Client: How does a binder cover a largely helical surface where greasy methionines and leucines lie among acids and histidines? My target is NADH-quinone oxidoreductase subunit F from Eubacteriales.

Target: MAKISVEVCAGTHCVMMGSMNIIDAVHSLQELHTAHKPACEVEVVAIPCTLMCKHEEKEGPFVRVNGKLIEQAESEAVMAAIMDACIGGETA

Starting minibinder: GLIEEVYDRLIEAFKKADGNMEEFKKEANKILDEAEKKLSEKEMFVLLAFLADMMVKLGKAVEKGDLDKAIELFEKMKEKHLERFEEYKKAMNN

Predicted starting complex, target first:
């Protein structure tokens, strides 16, 4: 079973820009998977602020899906990245 | 196709629930149990991922009392999801 790691920046700035909505969507997916036997297992963690918006002039929210950075993340883009990872976007 | 039928049933269940997200979730799970029997594990994962995001957005719209807007959103996202689903079907067959 493939495992997909989602890291969501939980710094104050990212939360103000909507990173909690992203966490909520991934949690909702985990709930549905409990009922319907998942093809892939998804983990989500909130991580400390990376300061990308201050030091690298990047704009949040910041999310990593299996290490791949998404800037200005929205829940739809994060879910698409999760789907890509599960379906075969990570094949070597 | 099957996915479009699933979305149509989900939208009708949402309308019947009339703002009761617990009732909608209960009916949605029944619909998804039937779909699971007909879809591959990866197809089911994609469907659930689309719906997980949808359910958060619908719940927030219902919480604010914007049921008509929630229905409109559900129908708009159905169209987008059907297009994205076709893309994932190609990936699944690789």
């Amino acid at each position: 079973m493939a495992k997909i790691s989602v890291e969501v920046c939980a710094g104050t700035h990212c939360v103000m820009m909507g990173s909690m909505n992203i966490i909520d969507a991934v949690h909702s997916l985990q709930e549905l998977h409990t009922a319907h036997k998942p093809a892939c297992e998804v983990e989500v963690v909130a991580i400390p602020c990376t300061l990308m918006c201050k030091h690298e002039e990047k704009e949040g929210p910041f999310v990593r899906v299996n290490g791949k950075l998404i800037e200005q993340a929205e829940s739809e883009a994060v879910m698409a990245a999760i789907m890509d990872a599960c379906i075969g976007g990570e094949t070597a | 196709g099957l996915i479009e039928e699933v979305y149509d049933r989900l939208i009708e269940a949402f309308k019947k629930a009339d703002g009761n997200m617990e009732e909608f979730k209960k009916e949605a799970n029944k619909i998804l149990d039937e779909a699971e029997k007909k879809l591959s594990e990866k197809e089911m994962f994609v469907l659930l991922a689309f719906l997980a995001d949808m359910m958060v957005k619908l719940g927030k719209a219902v919480e604010k009392g914007d049921l008509d807007k929630a229905i409109e959103l559900f129908e708009k996202m159905k169209e987008k999801h059907l297009e994205r689903f076709e893309e994932y079907k190609k990936a699944m067959n690789n």

Consultant: It has to bury the greasy parts while leaving polar groups a partner or access to water. All structures and outcomes here are computed predictions, and real binding may differ.

Client: Binder N29 hydrogen-bonds to target H36. On helix 3, E41 touches target A39, F45 lies against target H33, C40 and C86, and F50 meets target M83. Does the N29V, E41F, F45M, F50Y mutant hold on more tightly?

Consultant: Seemingly not; its predicted grip loosens greatly. No reliable pose emerges, so contacts cannot explain the loss.

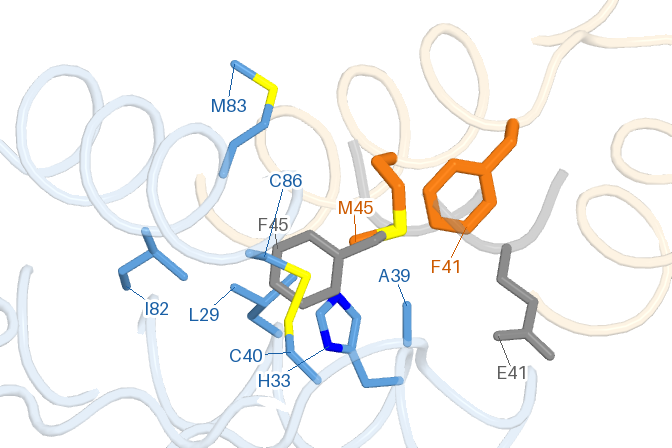
F45M and E41F near target H33, A39 and C86, with old side chains gray, new ones orange and target residues blue. In every panel, a dashed line is a polar contact in that particular model; the text counts only contacts that most of the models share.

Client: Binder A52, on helix 3, nestles against target S28 and L29, its backbone bonding to that serine. Should I expect A52L, with N29S at the target H36 contact, to change binding?

Consultant: Yes, for the worse, as modelled. The pose is uncertain, though leucine may crowd a space that fits alanine.

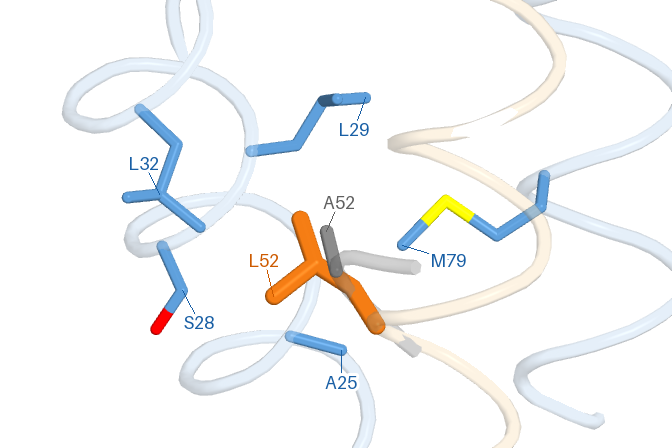
A52L beside target S28 and L29.

Client: Binder V56 touches target D24, K80 grazes target E76, and Y88 hydrogen-bonds to target A80 and D84. Would V56Y, K80H and Y88L, plus A52M, hurt how it sticks?

Consultant: Yes, they're predicted to hurt badly, leaving no dependable placement. Crowding at binder position 52 or losing the tyrosine's bonds could be responsible.

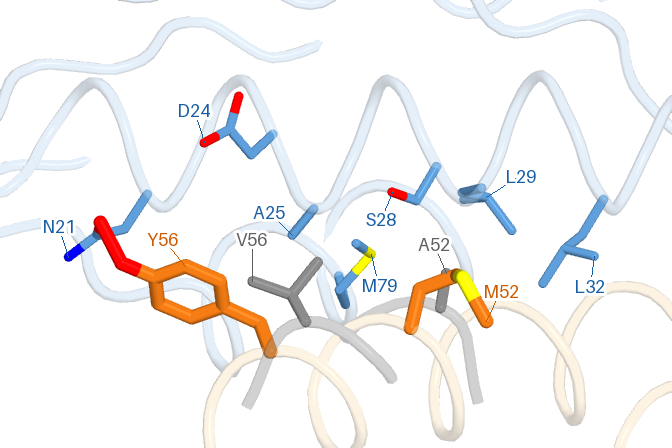
A52M and V56Y near target D24, S28 and L29.

Client: Might F45E, replacing the ring against target H33, and K80R, at helix 4's faint contact with target E76, be expected to bind more poorly?

Consultant: No; this mutant should bind better, and becomes the incumbent, the design that further swaps build on. Binder E45 hydrogen-bonds to target H33 and the A39 backbone, while R80 forms a salt bridge with target E76. Both plausibly supply missing polar partners, and I cannot divide the credit.

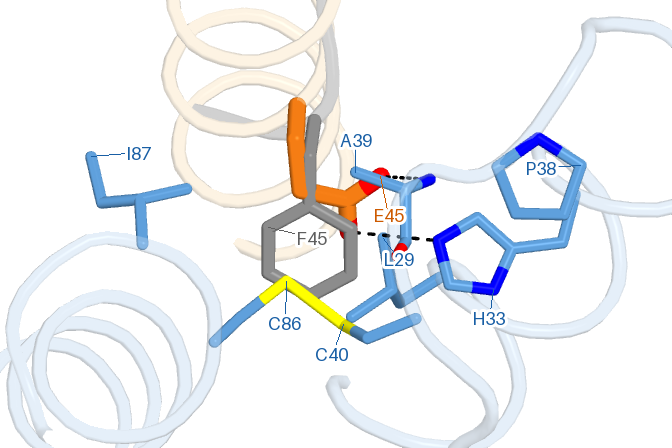
F45E among target H33, A39 and C40.

Client: Binder D33 hydrogen-bonds to target H36, and M92 now has no steady contact. Does the D33S, M92I mutant hold on more tightly?

Consultant: Seemingly not; its modelled grip stays similar, so the incumbent stands. Serine loses the bond, but binder E36 gains one to target H36 and I92 meets target I87, perhaps compensating.

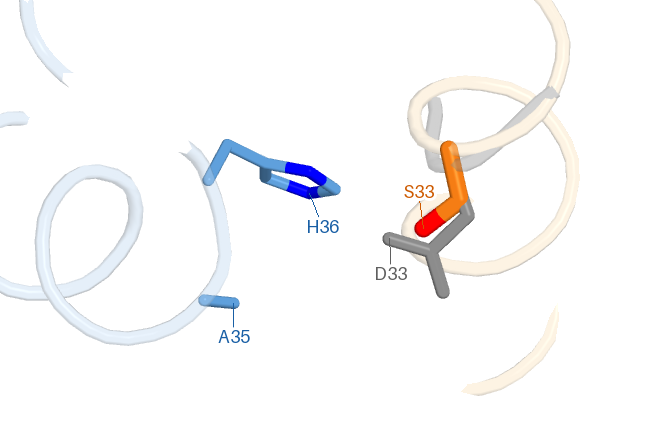
D33S beside target A35 and H36.

Client: Binder F50 rests on target M83, while A61, L82 and M92 lack steady target contacts. Should I expect F50L, A61L, L82I and M92I to leave binding intact, or change it?

Consultant: Expect a change for the better; all four enter the incumbent. Binder L50 still covers target M83, and I92 reaches target I87. Salt bridges also appear from binder K25 and E41 to target E31 and K37, respectively. The helices may settle differently, but no swap is isolated.

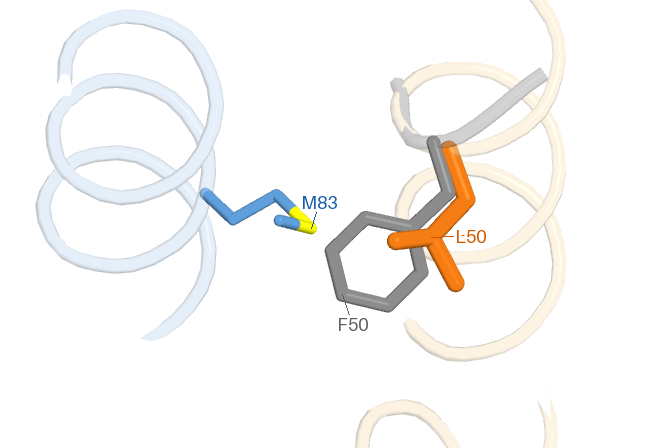
F50L against target M83.

Client: Binder E45 bonds to target H33 and A39, L48 touches target L32 and H36, D53 hydrogen-bonds to target S75, and L2 has no steady contact. Would L2A, E45Q, L48W and D53A hurt?

Consultant: Yes, a large loss is predicted. Tryptophan spreads along the target's loop, but binder Q45 and A53 lose their predecessors' hydrogen bonds. Extra bulk apparently cannot replace that polar pairing.

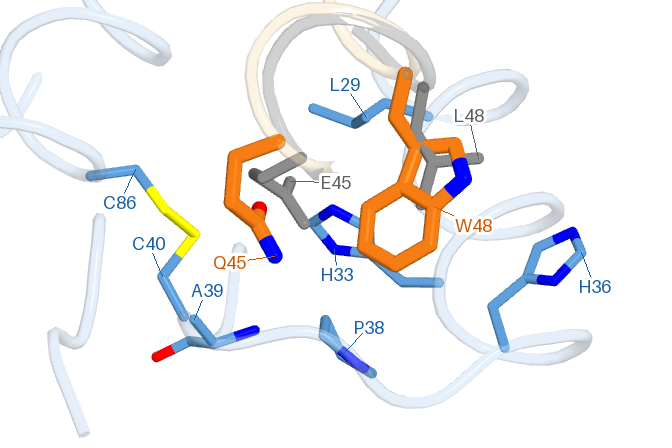
E45Q and L48W near target H33, H36 and P38.

Client: Binder L32 leans on target H36, and A52 on target S28 and L29. Might the L32H, A52F mutant bind more poorly?

Consultant: Yes, far poorer binding is expected, with no trustworthy pose. A phenyl ring probably cannot fit where the helices approach so closely, though the histidine may contribute.

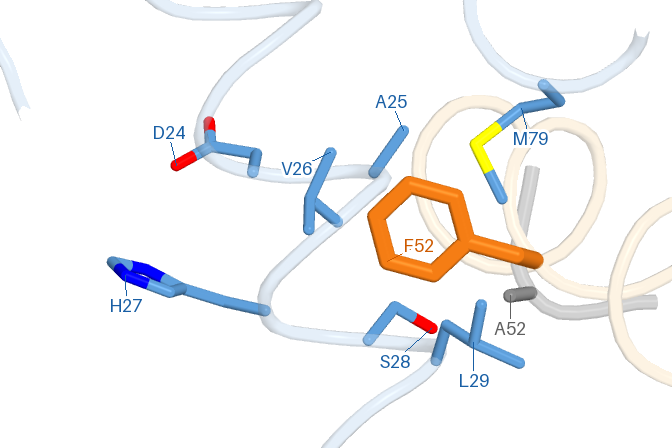
A52F laid onto the earlier design's pose, near target A25, S28 and L29.

Client: Binder N29 and L48 contact target H36, E36 bonds to the target's K37 backbone, and D53 to target S75. Does the N29Q, E36L, L48M, D53H mutant grip more tightly?

Consultant: Seemingly not; its computed grip is much looser. Methionine keeps the packing, but the other three lose their hydrogen bonds, and binder K57 and K60 lose salt bridges. The thinner polar network is a likely cause.

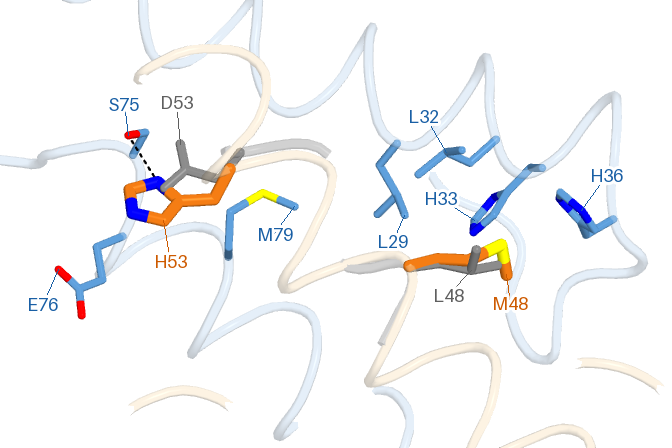
L48M and D53H near target L32, H36, S75 and E76.

Client: Binder A49 touches target M83, and K57 pairs with target E76. Should I expect A49V and K57L, with L48S and D53S at the target H36 and S75 contacts, to change binding?

Consultant: Yes, much for the worse, by prediction. Valine adds contact with target L29 and M79, but the serines give up the target H36 packing and S75 bond, and leucine cannot form the salt bridge. Those losses probably outweigh the gain.

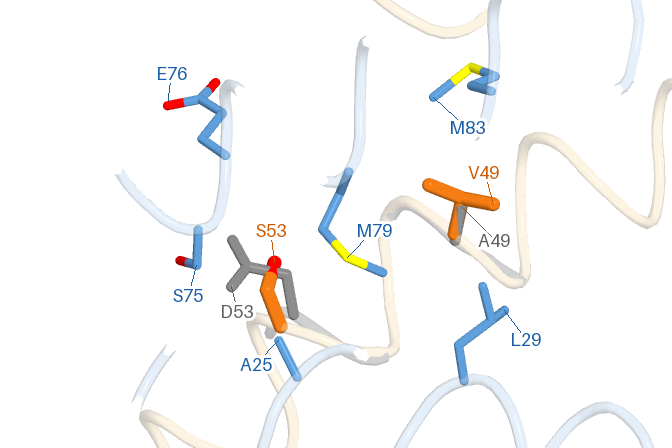
D53S and A49V near target L29, S75 and M79.

Client: Binder D33 bonds to target H36, and L50 covers target M83. Would D33E and L50G hurt how it sticks?

Consultant: Yes, they're predicted to hurt. The longer acid only brushes the histidine, and target M83 loses contact with binder positions 50 and 46. Glycine may also destabilize the helix.

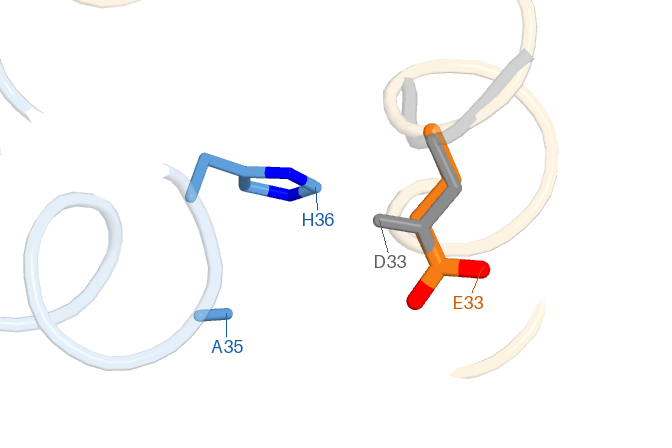
D33E beside target A35 and H36.

Client: Binder E41 pairs with target K37, and A52 sits against target S28 and L29. Might E41F with A52V bind more poorly?

Consultant: Yes, much poorer binding is expected. Phenylalanine touches the lysine but forfeits the salt bridge. Valine reaches target A25 and M79, while binder M55 loses target L32, suggesting that even modest bulk shifts the helices.

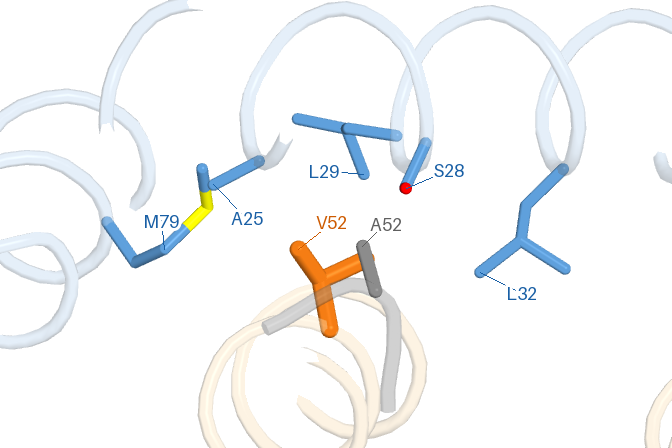
A52V among target A25, S28, L29 and M79.

Client: Neither binder E5, on helix 1, nor A91, on helix 4, steadily touches the target. Does the E5R, A91K mutant hold on more tightly?

Consultant: Seemingly yes; predicted binding improves, making this the incumbent. Binder K91 forms a salt bridge with target D84, which alanine cannot offer. That is the likelier explanation, although R5, still without a target contact, could help through overall charge.

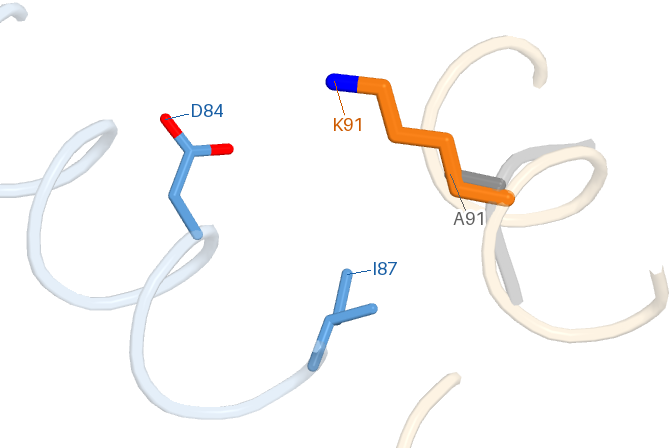
A91K near target D84 and I87.

Client: Binder N29 and D53 hydrogen-bond to target H36 and S75, respectively. Should I expect N29I and D53T to leave binding intact?

Consultant: No, expect a sharp change for the worse. Isoleucine touches target A35 and threonine stays against target S75 and M79, but both bonds vanish, as does binder R80's salt bridge. Mere contact seems insufficient here.

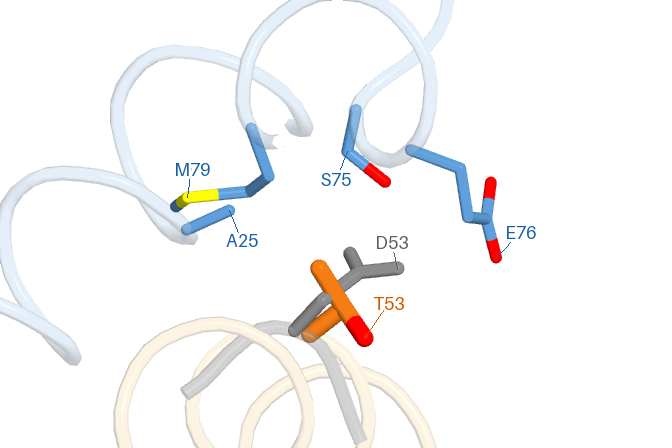
D53T near target S75, E76 and M79.

Client: Binder E36 bonds to target H36 and K37, and E45 to target H33 and A39; A49 touches target M83, and R84 skims target A80. Would E36Q, E45L, A49W and R84M hurt?

Consultant: Yes, they're predicted to hurt severely. Binder L45 trades hydrogen bonds for contact with target M83 and C86. Tryptophan bonds to the target's M79 backbone, yet binder K57 loses its salt bridge. Lost loop bonds and crowding are both plausible causes.

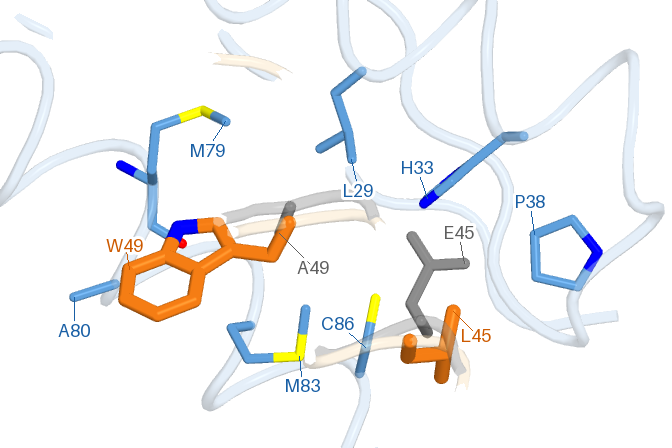
E45L and A49W near target H33, M79, M83 and C86.

Client: Binder E41 pairs with target K37, and K60 with target N21 and D24. Might the E41D, K60R mutant bind more poorly?

Consultant: No; predicted binding is similar, and the incumbent stays. Arginine keeps both of lysine's interactions. The shorter acid loses its salt bridge, which suggests that this pairing is dispensable.

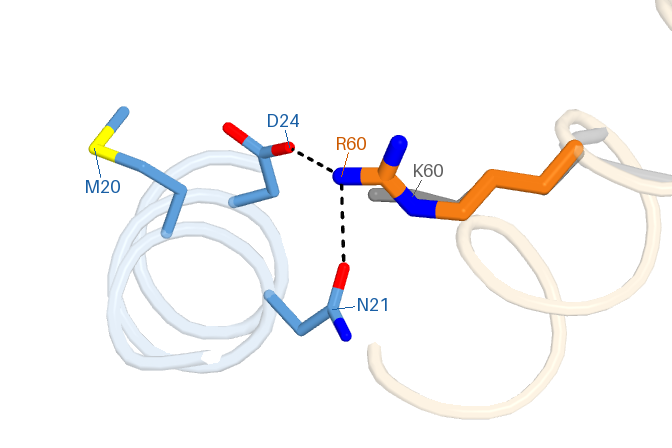
K60R beside target N21 and D24.

Client: Which design comes out best?

Consultant: The one carrying E5R, F45E, F50L, A61L, K80R, L82I, A91K and M92I, predicted to bind far better than the start.

Its sequence: GLIERVYDRLIEAFKKADGNMEEFKKEANKILDEAEKKLSEKEMEVLLALLADMMVKLGKLVEKGDLDKAIELFEKMKERHIERFEEYKKKINN

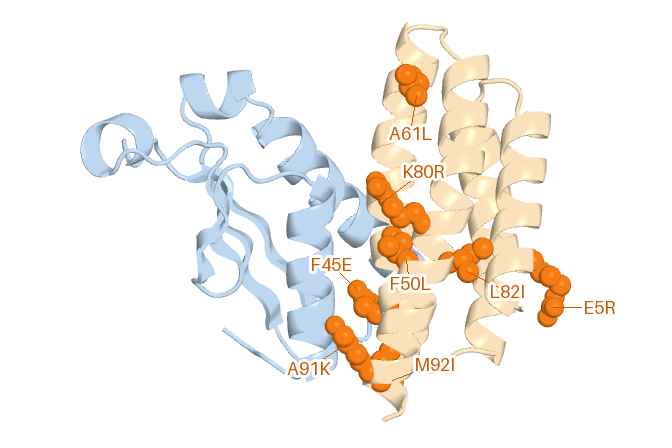
The final complex, target pale blue and binder pale orange, with side chains that differ from the start as orange spheres.

Client: What does this target want from a binder?

Consultant: The predictions favor a close-fitting helix 3, with small A49 and A52, L48 against target L32 and H36, and V46 and L50 over target M83. Beside these, they favor acids that hydrogen-bond: E45 to target H33 and A39, and D53 to target S75. On helix 2, polar N29, D33 and E36 surround target H36, while helix 4's Y88 and I92 cover target I87. Basic K57, K60, R80 and K91 meet the target's acids D24, E76 and D84.

They disfavor enlarging binder A52, replacing D53, or trading E45's hydrogen bonds for packing. Every mutant combines swaps, so these single-position lessons remain inferences.